# Reading the interface between a minibinder and a coral Apple domain-containing protein

The surface covered by this binder is a patch of short strands and neighbouring loops, with hydrophobic side chains flanked by positively charged ones. It belongs to an Apple domain-containing protein from stony corals (Scleractinia).

Target sequence: MLWIFRYFLACVSFTNLVTAEDQCRIEINIRGMALKGFVFKRMTVTAPHNCDFLCEREISCQSYNFNRKEQICELNNRTKDARPENFRSDPAWFYIRRLNGRAPLGSIPELPARSCREIKASEGKDTVSNKYWLDPSGTGKAVLVYCDMNLEGKSSLRHR

Starting binder: QVPLYDLENEYGREYVILLDIEKEGGKFRVKMEVFDVEVIGGLVDSLEIPEYRPEEEILNKLEDRLDELGEKVPASEEEIMKAFEYAEEKLKSQ

Predicted structure:
Amino acid sequence: MLWIFRYFLACVSFTNLVTAEDQCRIEINIRGMALKGFVFKRMTVTAPHNCDFLCEREISCQSYNFNRKEQICELNNRTKDARPENFRSDPAWFYIRRLNGRAPLGSIPELPARSCREIKASEGKDTVSNKYWLDPSGTGKAVLVYCDMNLEGKSSLRHR
Amino acid sequence: QVPLYDLENEYGREYVILLDIEKEGGKFRVKMEVFDVEVIGGLVDSLEIPEYRPEEEILNKLEDRLDELGEKVPASEEEIMKAFEYAEEKLKSQ
């Protein structure tokens, strides 16, 4: 099972529909890297597919770090795209992005972003302007805001 | 939903301004909070006007506080002016 994740560069087998894009998703575990500082759950697992199942059961899970030697699973509430500065070399680890049922960052109050800029980084250039959940303090106090994803410089001149 | 202005200082550091407005009888009460989003608990400034006041009084206090913020973070006068224009627009749209 682990070697299947390493060798697929085309469509990974889907058991569920992936709807974020029209094209086939490529699932690649990234050896020797981990996302630091966004772990919300850490546990020991017997195999990497258990880490995948644990992530799929958490509404806030965006990705996970896995250490095969120590058998440690770390569930992240961010992807590397949201926090590239926290995506760091760690030779003993693998990084895997959640594919099935990943909630977009800021789309639910359990998964608030720090800013509208973070949402756009996390979800990509096609991120729509909409209401999103933010927690600017990072202390768990989410508020619903409107993010205008088309404005440079983050100011709103909406009006006119 | 809470009006939000995403401010970038002169060095490219991101701050989020939350502006909570309540209107009653043609008067306003406001709470402005400014967060450094790179820091947990990163409240760097706030202004609270808990009693309902005329629009002009609210805008004058917000302008003064935003000018002070611009010296503190620091931010350009242009960026601070945009933040104030946003606040004025949100107040008037209530």

All structures here are computer models, and every effect on binding is predicted from them, not measured. Each step modifies the parent, the best design so far, and its substitutions are carried forward only if they improve on it. The binder has 94 residues, and every target residue named below is numbered above 100.

## 1. D6Q and G12E

What do D6Q in the binder's first strand and G12E in its second do?

Prediction: The modelled interaction gets weaker. Asp6 lightly touches the target around Cys116 and Arg117, whereas Gln6 finds no lasting partner and the binder sits differently. Glu12, despite its complementary charge, only grazes Arg117, as glycine does.

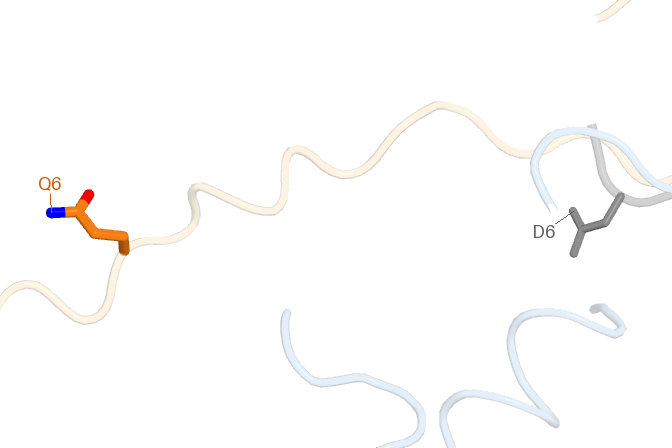
D6Q, with the old binder laid onto the new pose, shows the old side chain in gray and the new in orange; target residues, blue in other close-ups, are too distant to draw. Throughout, dashed lines are the polar contacts of just the one model drawn; the discussion ignores those that don't recur across predictions.

## 2. D6I and E8D

How does the first strand respond to D6I and E8D?

Prediction: Predicted affinity decreases. Glu8 forms salt bridges with target Arg117 and Lys154, while Asp8, one methylene shorter, only brushes Arg158 in a shifted pose. Lost reach is a plausible cause, although Ile6 also gives up the light contacts of Asp6.

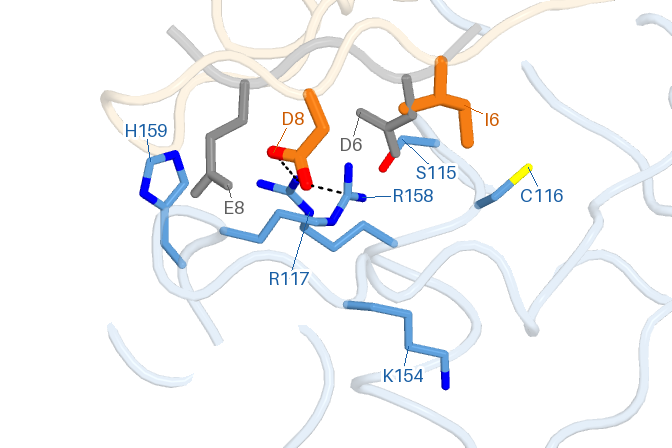
E8D and D6I are shown with target Ser115, Cys116, Arg117, Lys154 and Arg158.

## 3. V37W and Y86H

What follows from V37W in a binder loop and Y86H in the second helix?

Prediction: The calculation strongly disfavors the pair. Val37 rests against target Arg114 and hydrogen-bonds to it through the backbone, while Tyr86 has no stable contact. The variant cannot be placed reliably, so crowding by tryptophan is only a possibility.

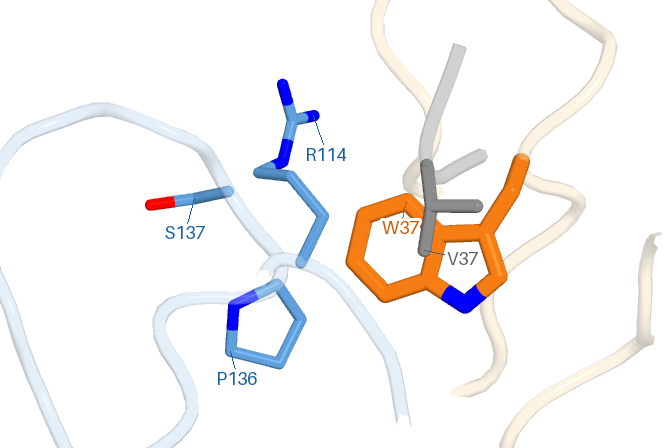
V37W is laid onto the parent's pose beside target Arg114, Pro136 and Ser137.

## 4. G42L and Y86E

How does G42L, in the same loop, fare alongside Y86E?

Prediction: The predicted effect is strongly negative. Gly42 skims target Ser137, and leucine may demand space or backbone geometry that the loop cannot offer. No convincing binding mode emerges, and Glu86 could also contribute.

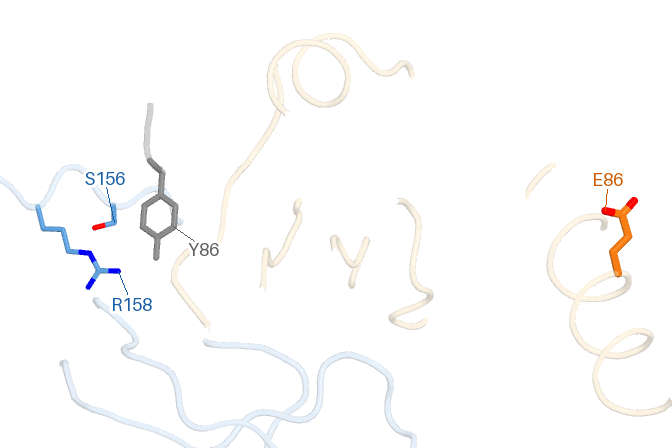
Y86E is overlaid on the parent's pose near target Ser156 and Arg158.

## 5. V2I and G41S

What happens with V2I in the first strand and G41S in the loop?

Prediction: Computed binding weakens. Val2 shares a backbone hydrogen bond with target Leu144, but Ile2 merely grazes Tyr146 as the binder shifts. Ser41 keeps the backbone bond to Ser137, and Val37 gains contact with Pro136. Lost strand pairing may explain the result, though neither substitution is isolated.

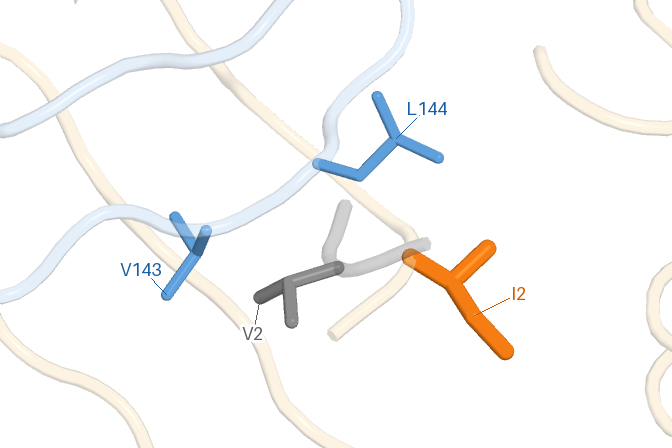
V2I appears beside target Val143 and Leu144.

## 6. V2Y and G42Y

What is the effect of two tyrosines, V2Y and G42Y?

Prediction: Predicted affinity decreases sharply. Large rings replace small residues beside target Leu144 and Ser137, and the binder's placement becomes uncertain. Either ring might obstruct the close approach that backbone hydrogen bonds require.

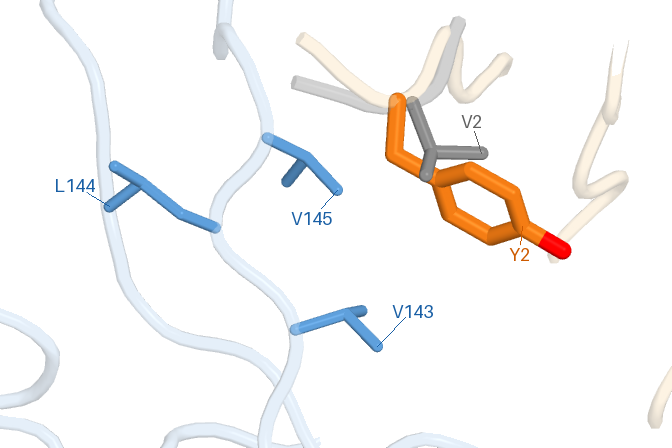
V2Y is drawn with target Val143, Leu144 and Val145.

## 7. M81E and K90L

How do M81E and K90L in the second helix affect the design?

Prediction: The modelled interaction gets stronger, and this variant becomes the parent. Neither position holds a steady contact before or after, so the contacts do not explain the gain.

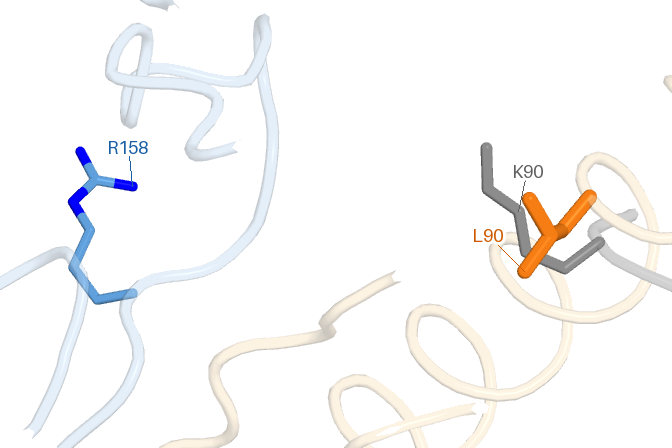
K90L is shown with target Arg158.

## 8. L4A and E85D

What comes of shortening two side chains with L4A and E85D?

Prediction: The calculation favors the pair, and both are kept. In the first strand, Leu4 lies against target Cys116 and Val145; Ala4 retains Val145 and adds a backbone hydrogen bond with Tyr146. As the binder shifts, Val2 also bonds to the Tyr146 backbone, Tyr5 meets Leu151 and Asp6 meets Cys116. The smaller residue may let the strands pair more closely, although Asp85, now brushing Ser156 and Leu157 from the second helix, could share the credit.

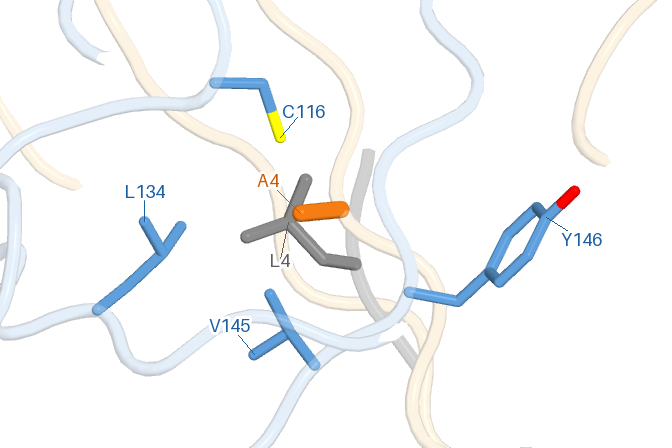
L4A appears among target Cys116, Leu134, Val145 and Tyr146.

## 9. Y5M and F35L

What if Y5M and F35L replace aromatic rings in the first and third strands?

Prediction: The modelled interaction gets much weaker. Met5 hardly reaches target Leu151, while Leu35 still covers Pro136 and Ser137. The binder loop loses Val39's bond to Arg114 and Ile40's contact with Gly138, and new contacts with Val145 and Asp148 do not compensate. One or both rings may help seat the binder.

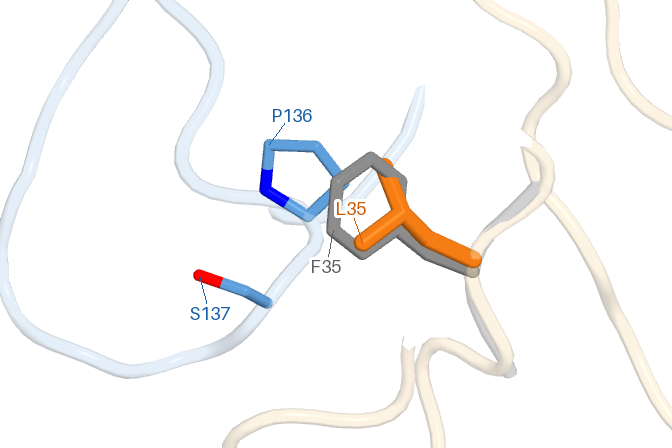
F35L is drawn beside target Pro136 and Ser137.

## 10. L18Y and D85S

Where do L18Y in the second strand and D85S leave the design?

Prediction: Predicted affinity falls steeply. In the parent, Leu18 lightly touches target Pro136, Val143 and Val145, and Asp85 skims Ser156 and Leu157. Tyrosine may be too large or polar for the hydrophobic patch, but the variant has no dependable pose to confirm this.

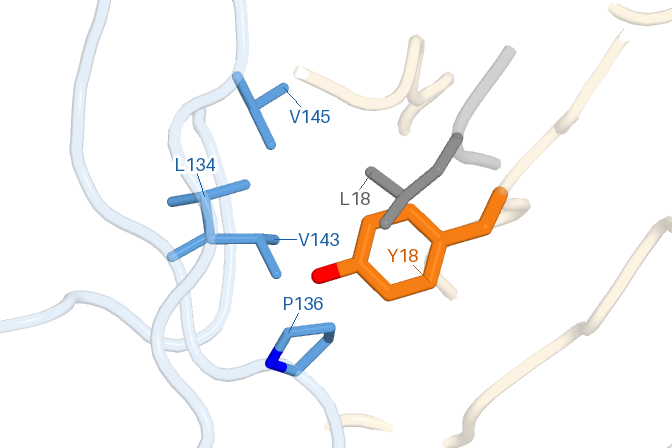
L18Y is shown with target Leu134, Pro136, Val143 and Val145.

## 11. V37A and I40P

How does the binder loop respond to V37A and I40P?

Prediction: The pair is heavily disfavored by the calculation. Ala37 keeps the backbone bond to target Arg114 but loses valine's packing against Arg114 and Pro136. Pro40 only grazes Gly138, where isoleucine makes fuller contact. Reduced packing and proline's restricted backbone are both plausible costs.

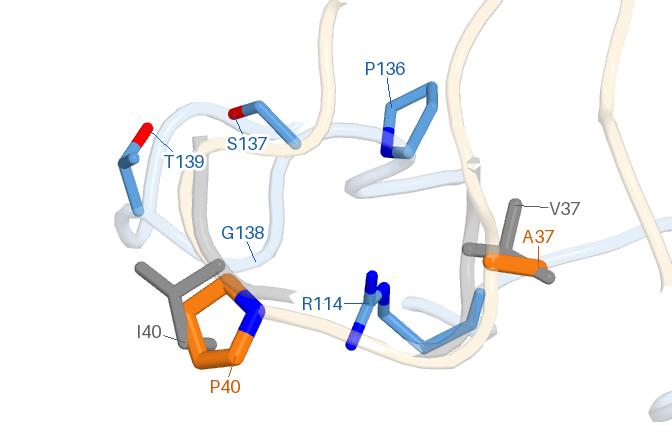
V37A and I40P appear with target Arg114 and Pro136 through Thr139.

## 12. E14S and V16M

What do E14S and V16M do in the second strand?

Prediction: Modelled binding becomes far weaker. Glu14 hydrogen-bonds to target Ser115 and lies along Arg117, while Val16 fits against Ser115 and Pro136. Serine may be too short or methionine too long, though the variant's position on the target is unresolved.

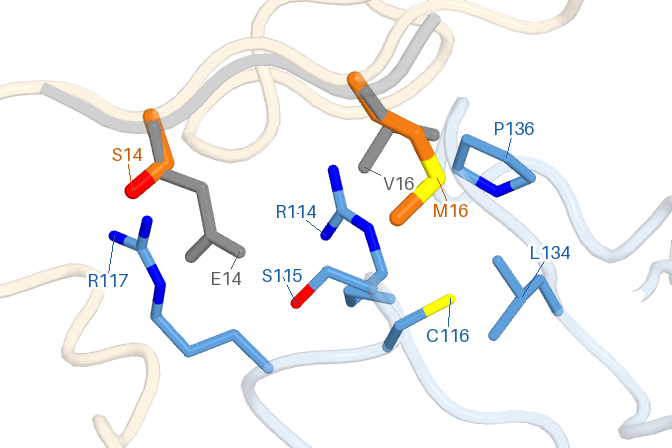
V16M and E14S are laid onto the parent's pose near target Ser115, Arg117 and Pro136.

## 13. Q1M and P3F

How do Q1M and P3F at the binder's amino terminus fare?

Prediction: Predicted affinity increases, making this the new parent. Gln1 and Pro3 only brush the target, whereas Met1 packs against Lys131 and Tyr146, and Phe3 against Tyr146. Covering that ring with nonpolar side chains probably helps. Val2 also gains contact with Val145, while target Arg158 gains a salt bridge from Glu63 and packing from Phe84.

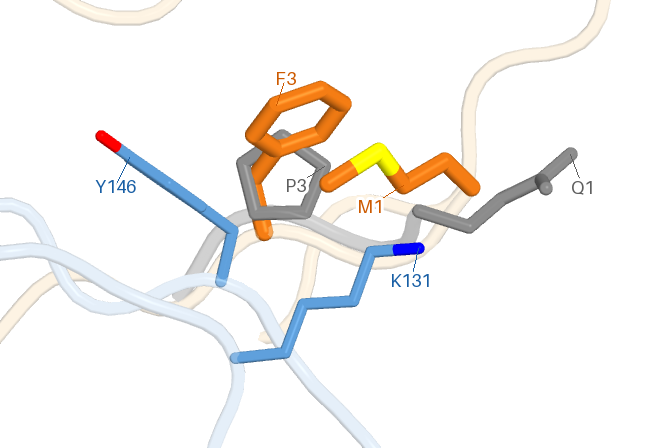
Q1M and P3F are drawn with target Lys131 and Tyr146.

## 14. G41H and Y86F

What results from combining G41H with Y86F?

Prediction: The predicted effect is about neutral, so the parent stays. His41 preserves the backbone bond to target Ser137 and adds contact with Thr139. Phe86 keeps tyrosine's contact with Leu151 but not Asp148, and the binder's helices lose interactions with Ser156 and Arg158. Gains and losses may cancel.

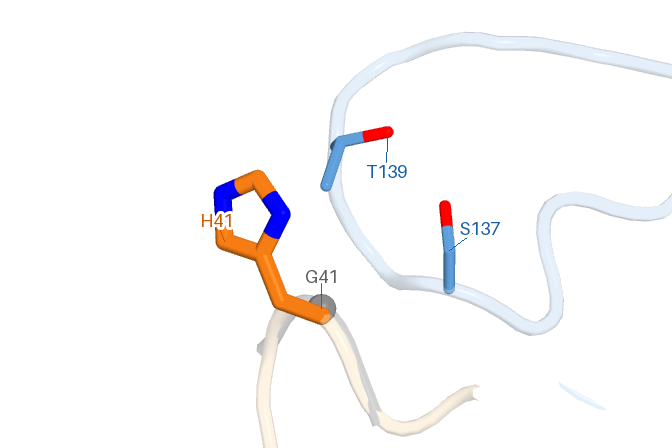
G41H appears beside target Ser137 and Thr139.

## 15. A4G and V39I

What happens when A4G removes a carbon and V39I adds one?

Prediction: Computed affinity is essentially unchanged. Gly4 still bonds to target Tyr146 and Ile39 to Arg114, both through the backbone, which may explain the tolerance. Position 4 loses contact with Val145 as Leu18 gains it, and Asp6 stops packing against Cys116.

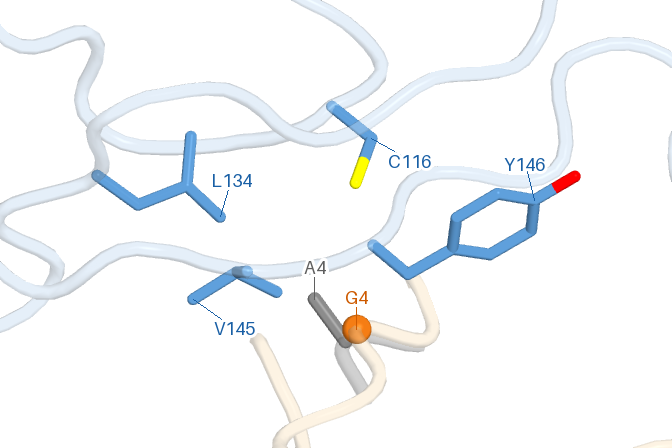
A4G is shown with target Cys116, Leu134, Val145 and Tyr146.

## 16. V39K and G70A

How does V39K fare with G70A in the first helix?

Prediction: The calculation has no clear preference. Lys39 retains the backbone bond to target Arg114, and position 70 makes no lasting contact either way. Some helix contacts with Leu157 and Arg158 disappear at little apparent cost.

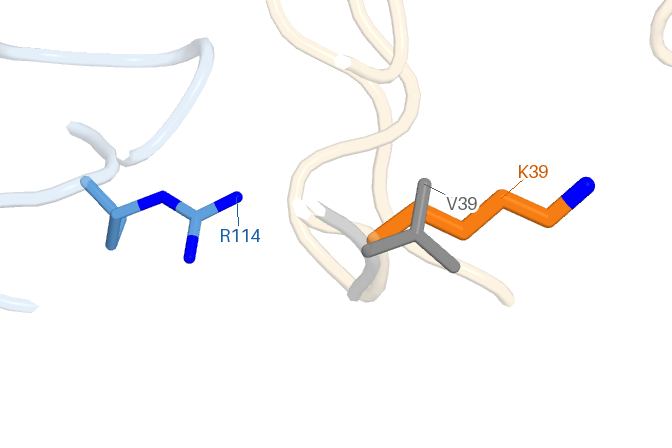
V39K is drawn beside target Arg114.

## 17. I40K and E63R

What do two positive charges, I40K and E63R, bring?

Prediction: The modelled interaction stays about as strong. Lys40 lies against target Gly138 as isoleucine does. Arg63, in the first helix, gives up the salt bridge to Arg158, and Phe84's packing and Asp85's hydrogen bonds also go, suggesting that these contacts are secondary.

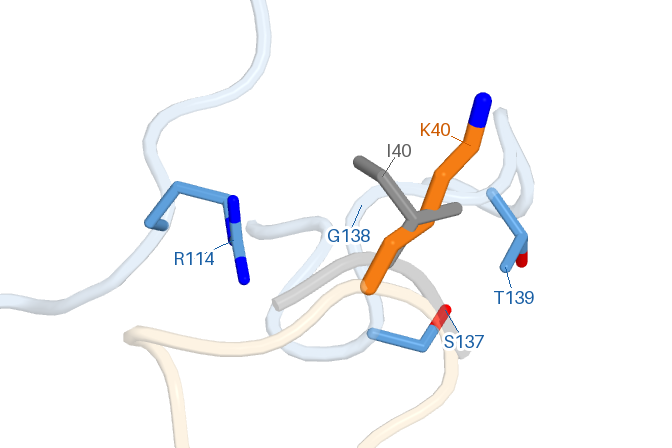
I40K appears with target Arg114, Ser137, Gly138 and Thr139.

## 18. A4L and D6L

What is the effect of two leucines, A4L and D6L, in the first strand?

Prediction: Predicted affinity decreases greatly. In the parent, Ala4 pairs with target Tyr146, while Asp6 contacts Cys116 and Arg117 and hydrogen-bonds to the latter's backbone. The variant yields no trustworthy pose. Leucine's side chain cannot form Asp6's bond, and bulk at position 4 may add to the cost, although earlier parents do accommodate Leu4.

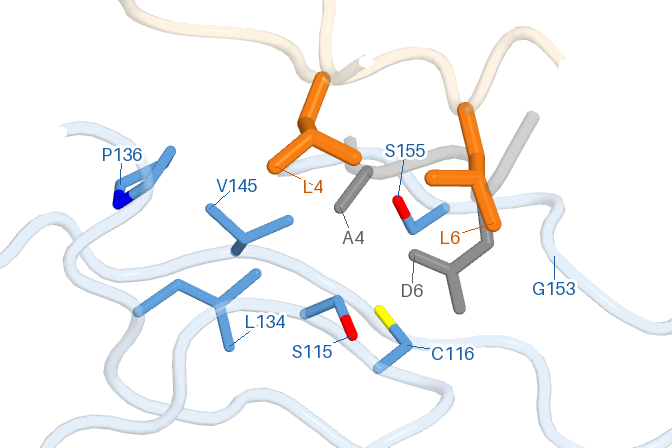
A4L and D6L are shown with target residues including Ser115, Cys116, Leu134 and Val145.

## The resulting design

The best design comes from step 13 and carries Q1M, P3F, L4A, M81E, E85D and K90L. Its interface is modelled with confidence, and the calculation favors it far above the start.

Final binder: MVFAYDLENEYGREYVILLDIEKEGGKFRVKMEVFDVEVIGGLVDSLEIPEYRPEEEILNKLEDRLDELGEKVPASEEEIEKAFDYAEELLKSQ

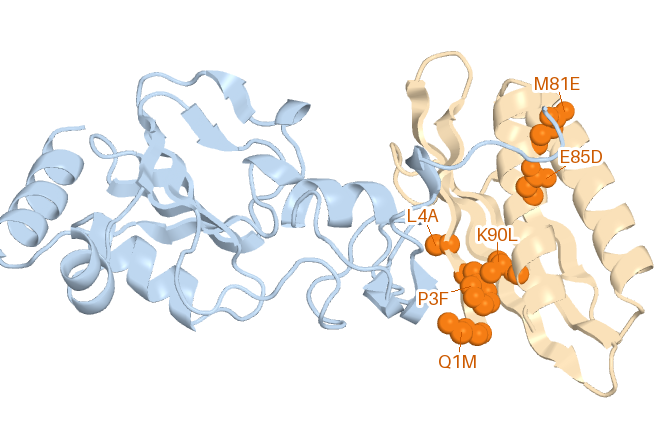
The whole final complex shows the target in pale blue and the binder in pale orange, with side chains that differ from the start as orange spheres.

## What this target wants from a binder

The predictions favor a first strand whose backbone pairs with target Tyr146 through binder positions 2 and 4. Valine suits position 2, a small residue suits 4, and larger nonpolar side chains at 1 and 3 cover the tyrosine ring. Around target Ser115 and Arg117, they favor keeping the acidic Asp6, Glu8 and Glu14.

Near target Pro136, the preferred surface is hydrophobic, made of Val16, Leu18, Phe35 and Val37, while Tyr5 covers Leu151. Binder positions 39 and 41 bond through their backbones and accept some variety, and position 40 takes isoleucine or lysine. Several helix contacts with target Ser156 through Arg158 appear dispensable.

The calculation disfavors variants with bulky residues at binder positions 2, 18, 37 or 42, alanine at 37 together with proline at 40, loss of both rings at 5 and 35, or replacement of the acids at 6, 8 or 14. Because every substitution is tested with a partner, preferences at single positions remain inferences.